Editing a minibinder against a Micromonospora DUF1249 protein

The target was a DUF1249 domain-containing protein from Micromonospora.

Target sequence: MRNLGSSIEFREQPWPAIAARLHGVLDDSATYEPVLDIVDSVIAFEAEALLAGTTSMFDLVVTPKPITPPPVDVVVVRSLYGRITIEHISHTGRNDRIERPAQEGVALFWRFMIEKFVHPTPTGAPPDQEIP

Starting minibinder sequence: MSKEVMPVVRRIFELMQLYRQMEQGGDEDDEEAIEEIIFRIEKIIARIEKLIEALKKSGDEENEEDIVFLNELLGILREVLEELKEAMKR

All structures and binding effects described here were predicted by computation, and none was measured.

The first mutant, M1->L/L73->Q, was strongly disfavored by the calculation relative to the starting design, which remained the template, the best design so far. Binder M1 had rested against target F45 and A107, while L73 on helix 3 had grazed target I114. The mutant could not be placed reliably on the target. A polar glutamine may have suited that hydrophobic spot poorly, but the two edits were not separated.

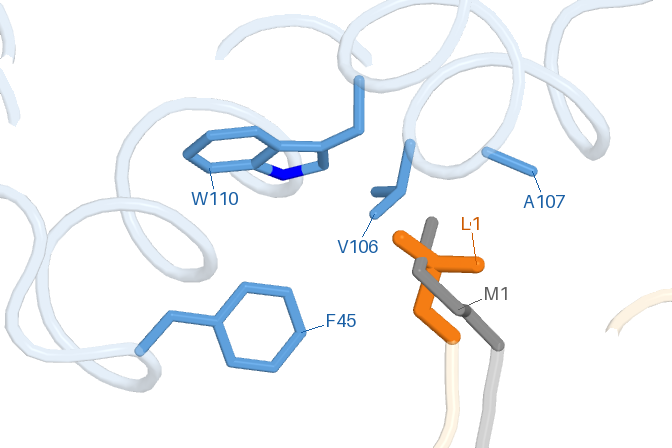
The M1->L edit near target F45, V106, A107 and W110, with the old side chain gray, the new one orange and target residues blue. Here and below, any dashes link polar atoms that lie close in one sampled model; the text goes by what most predictions agree on, which may be fewer bonds.

With E14->N, predicted binding was reduced. E14 on binder helix 1 had packed against target L50, and the mutant gave no trustworthy complex. Glutamate's methylene groups can lie against a leucine, so the shorter asparagine may have lacked the reach.

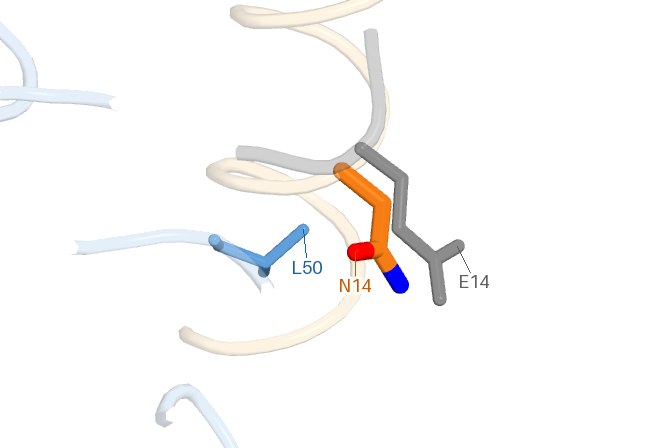
The E14->N edit beside target L50.

M6->Q left predicted binding essentially unchanged and was not kept. Glutamine lay against target F45 as methionine had, suggesting that this contact tolerated a polar side chain of similar length.

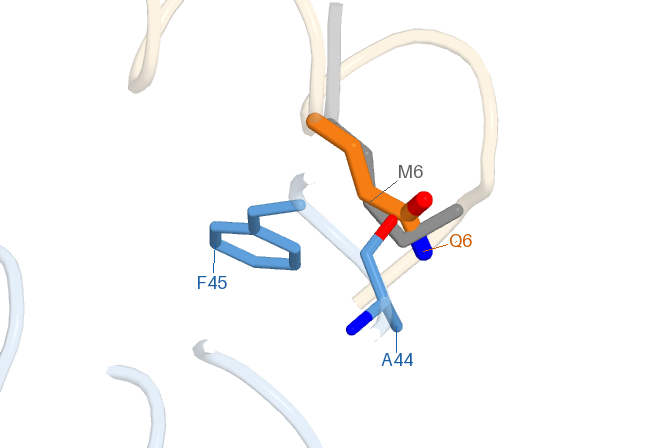
The M6->Q edit beside target A44 and F45.

For E14->D/I76->V, predicted affinity decreased sharply. In the template, binder E14 met target L50, and binder I76 met target I114 and E115. Both edits shortened a contacting side chain, which could have loosened the packing, but the mutant's binding mode was too uncertain to confirm this.

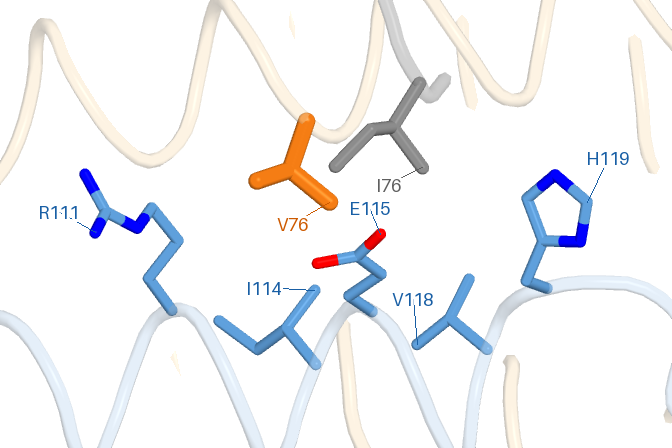
The I76->V edit with target R111, I114, E115, V118 and H119.

The calculation also disfavored I76->Q/E83->T. The first edit put a polar amide where isoleucine had packed on target I114 and E115, and the second replaced a glutamate that only brushed target H119. That made position 76 the likelier cause, though no dependable model of the new contacts emerged.

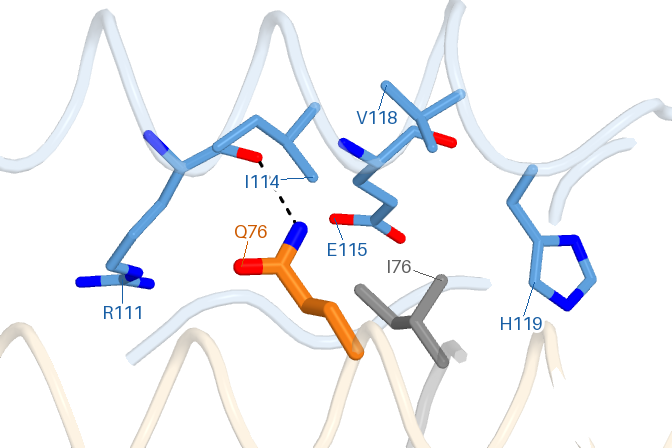
The I76->Q edit with target R111, I114, E115, V118 and H119.

I12->F/M16->I/R20->V/F69->Q greatly reduced predicted binding. All the replaced binder residues had touched the target: I12 at I114, M16 at F117 and V118, R20 at P64, and F69 at R111. With so much altered and no reliable placement of the mutant, the loss could not be assigned to any one edit.

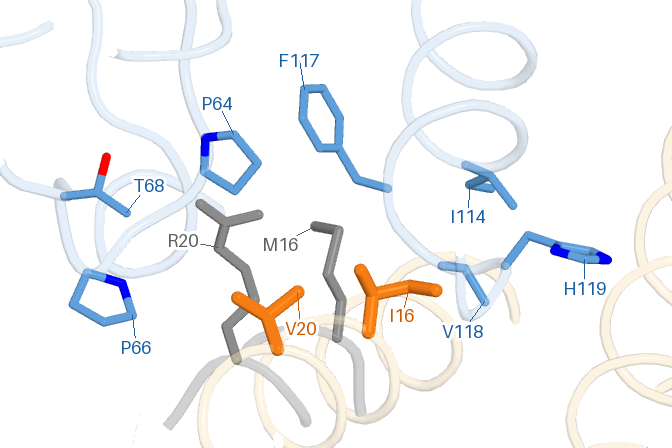
The M16->I/R20->V edits laid onto the template's pose, with target residues including P64, P66, F117 and V118.

E23->A improved predicted binding, and this mutant became the template. Neither glutamate nor alanine at this helix 1 position held a steady contact with the target. Elsewhere, binder R10 gained a hydrogen bond to the backbone of target F45 and binder E83 gained one to target H119, while binder M1 lost its packing on target A107. Alanine favors helices and may have steadied helix 1, but any such effect was indirect.

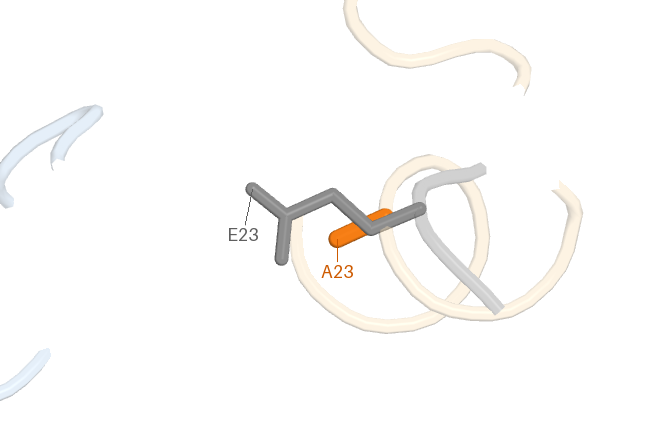
The E23->A edit, with no target residue close enough to be drawn.

Predicted affinity increased greatly with F13->L/Q24->M, and both edits were carried forward. Binder F13 had contacted target L50, L51, W110, M113 and I114, whereas leucine kept only L50 and W110. Binder Q24 had skimmed target P66 and T68, and methionine now packed against P66, a nonpolar ring well suited to it. Binder M1 and M6 also picked up target V106 and A44, respectively, while binder I76 lost target I114. The smaller leucine may have let helix 1 settle better, or methionine may have anchored its far end. Either way, a residue could touch less of the target in a design that fared better.

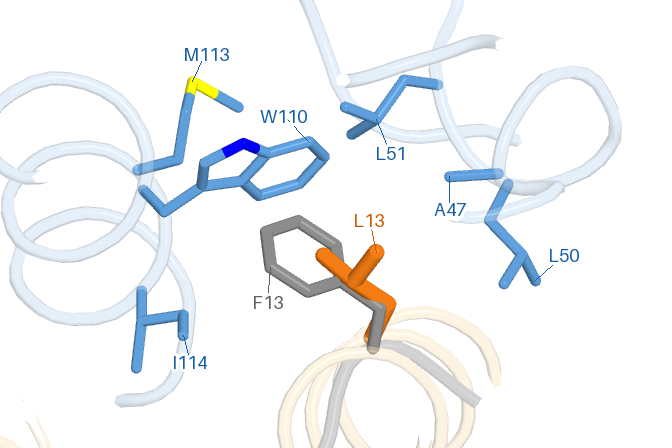
The F13->L edit among target A47, L50, L51, W110, M113 and I114.

The modelled interface deteriorated badly with V9->F/F69->Q. Binder V9 had packed on target F45 and W110, and the bulkier phenylalanine met W110 and I114 instead. Binder F69 had covered target A107, W110 and R111, but glutamine scarcely reached A107. Binder L13 gained target L51, yet binder M1 and E72 lost their packing on target W110 and R111, respectively. Losing the aromatic ring at 69 was a plausible cause, although crowding at 9 could also have contributed.

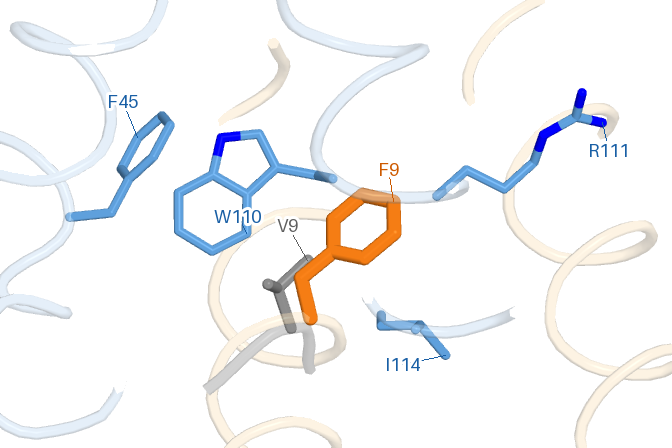
The V9->F edit with target F45, W110, R111 and I114.

Q17->K/F69->W made no appreciable difference to predicted binding, so the template stood. Lysine packed on target L50, which binder Q17 had only grazed. Tryptophan preserved the contacts with target A107, W110 and R111 and added a hydrogen bond to the A107 backbone. Position 69 appeared to accept another aromatic ring, but the added contacts brought no net benefit.

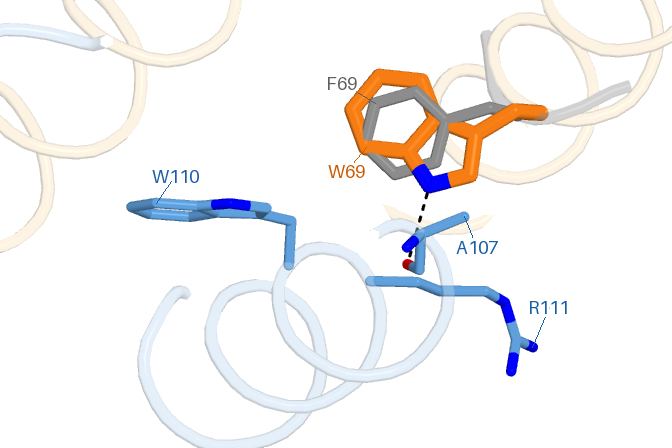
The F69->W edit against target A107, W110 and R111.

M16->I/E72->D was favored by the calculation and became the template. Isoleucine retained methionine's packing on target P64, F117 and V118 but gave up I114. Aspartate, like glutamate, packed on target R111 and formed a salt bridge with it. These contacts did not explain the gain, though shorter, less flexible side chains may have lost less freedom on binding.

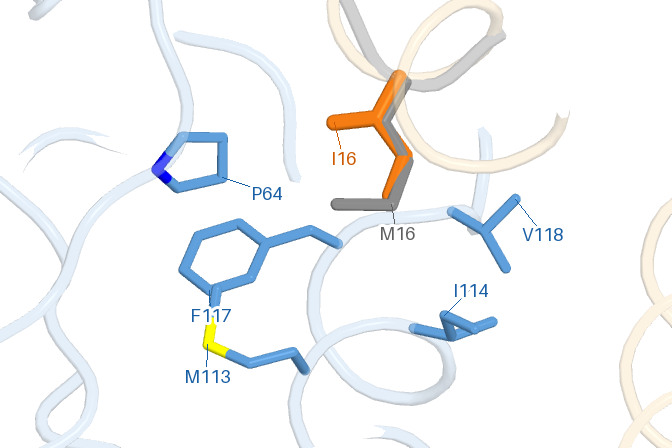
The M16->I edit among target P64, M113, I114, F117 and V118.

After K85->R, predicted affinity was about the same, and the edit was dropped. It conserved a positive charge at a helix 3 position that made no lasting target contact in either form. Binder R10 gained packing on target E46 without evident benefit.

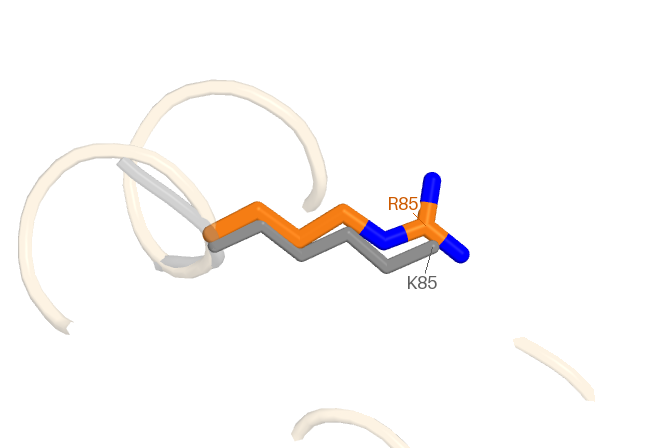
The K85->R edit, with no target residue near enough to be shown.

The modelled interface improved with M6->Q/D29->R/V80->A/L84->Y, which became the template. Binder L84 had touched target P120, and tyrosine packed on both H119 and P120 while hydrogen bonding to the V118 backbone. Binder A80 kept valine's contacts with target V118 and H119, Q6 kept target F45 but lost A44, and loop position 29 still had no steady target contact. On helix 1, Y19 gained a hydrogen bond to the backbone of target T121, and M24 extended to target I67 and T68. Tyrosine's ring and hydroxyl offered an appealing explanation, perhaps with alanine making room, but neither edit was tested alone.

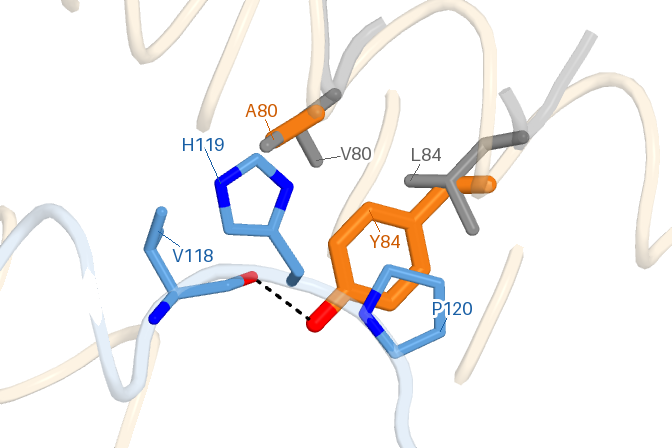
The V80->A/L84->Y edits beside target V118, H119 and P120.

M1->E/I76->L left predicted binding about where it was and was not adopted. Glutamate gave up binder M1's contacts with target F45 and A107, while leucine packed on target E115 just as isoleucine had. The terminal methionine thus seemed dispensable, which pointed toward L73->Q as the more damaging edit in the first mutant.

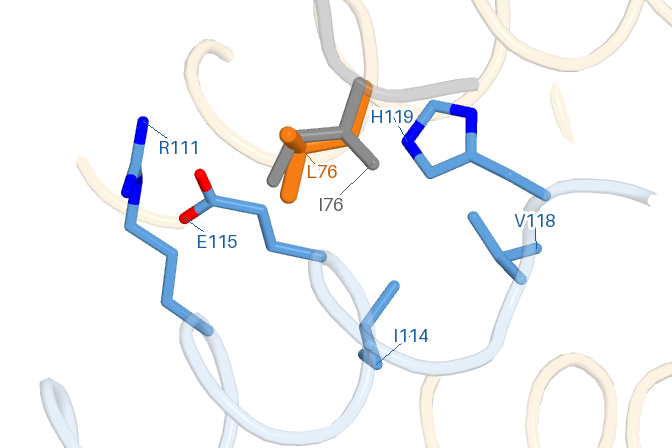
The I76->L edit with target R111, I114, E115, V118 and H119.

The calculation neither favored nor disfavored R20->K/E83->H, and the template was retained. Lysine reproduced arginine's packing and backbone hydrogen bonds at target P64 and P66. Histidine kept the hydrogen bond to target H119 and the packing on P120, though not the packing on H119. Binder Q17 lost its contacts with target A49 and L50, and binder M24 lost target I67, at no apparent net cost.

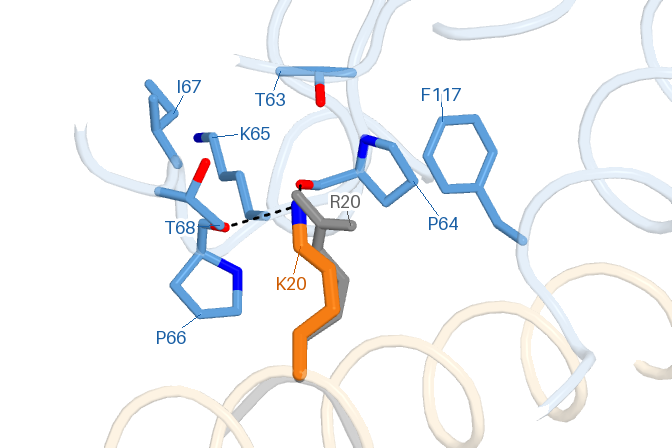
The R20->K edit with target T63 through T68 and F117.

With Q6->V/Q21->M, predicted binding was again effectively unchanged, and neither edit was kept. Binder position 6 still touched target F45 and position 21 still touched target P66, while binder L13 lost target L51. Making these two side chains more hydrophobic seemed to add little.

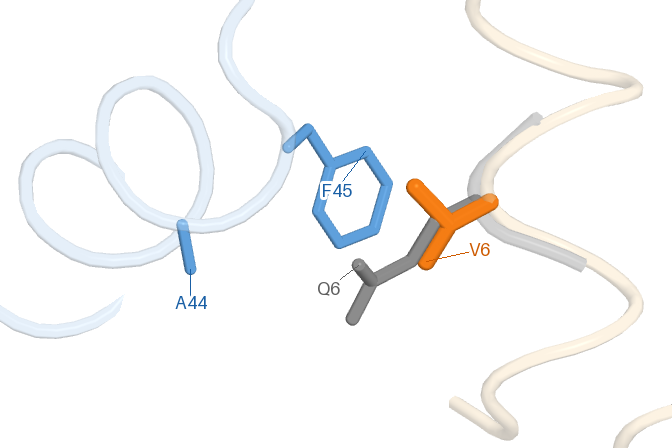
The Q6->V edit beside target A44 and F45.

The best design overall carried M6->Q/F13->L/M16->I/E23->A/Q24->M/D29->R/E72->D/V80->A/L84->Y. Its predicted binding was greatly improved over the start, and its interface was modelled with confidence.

Final sequence: MSKEVQPVVRRILELIQLYRQMAMGGDERDEEAIEEIIFRIEKIIARIEKLIEALKKSGDEENEEDIVFLNDLLGILREALEEYKEAMKR

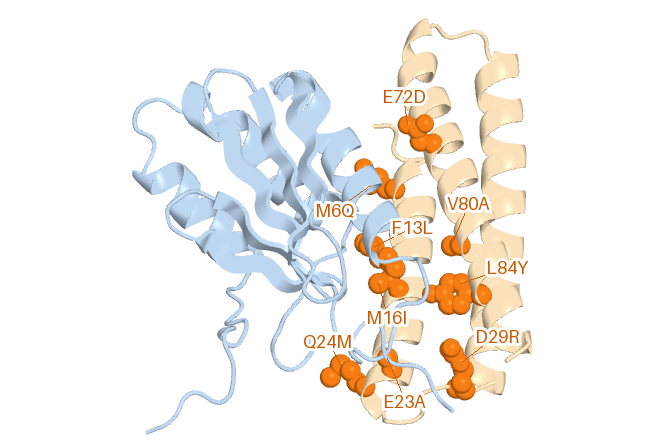
The whole final complex, with the target pale blue, the binder pale orange and side chains that differ from the start as orange spheres.

The predictions favored a binder that laid two helices across a largely hydrophobic target surface. On helix 1, they favored modest aliphatic side chains: V9 against target F45 and W110, I12 against I114, L13 against L50, L51 and W110, and I16 against P64, F117 and V118. Farther along, arginine or lysine at binder position 20 donated hydrogen bonds to the target backbone at P64 and P66, methionine at 24 covered target P66 through T68, and alanine was preferred to glutamate at 23.

On helix 3, the favored pattern was an aromatic ring at 69 against target A107, W110 and R111, an acid at 72 paired with R111, and leucine at 73 with isoleucine or leucine at 76 beside I114 and E115. Around target V118 through P120, the best design used a small residue at 80, a hydrogen bonding partner at 83 and tyrosine at 84. Binder positions 1, 6, 21 and 85 appeared tolerant.

The predictions argued against shortening binder E14 beside target L50. More tentatively, because these edits always came with others, they argued against glutamine at binder positions 69, 73 or 76, valine at 20 or 76, and phenylalanine at 9 or 12.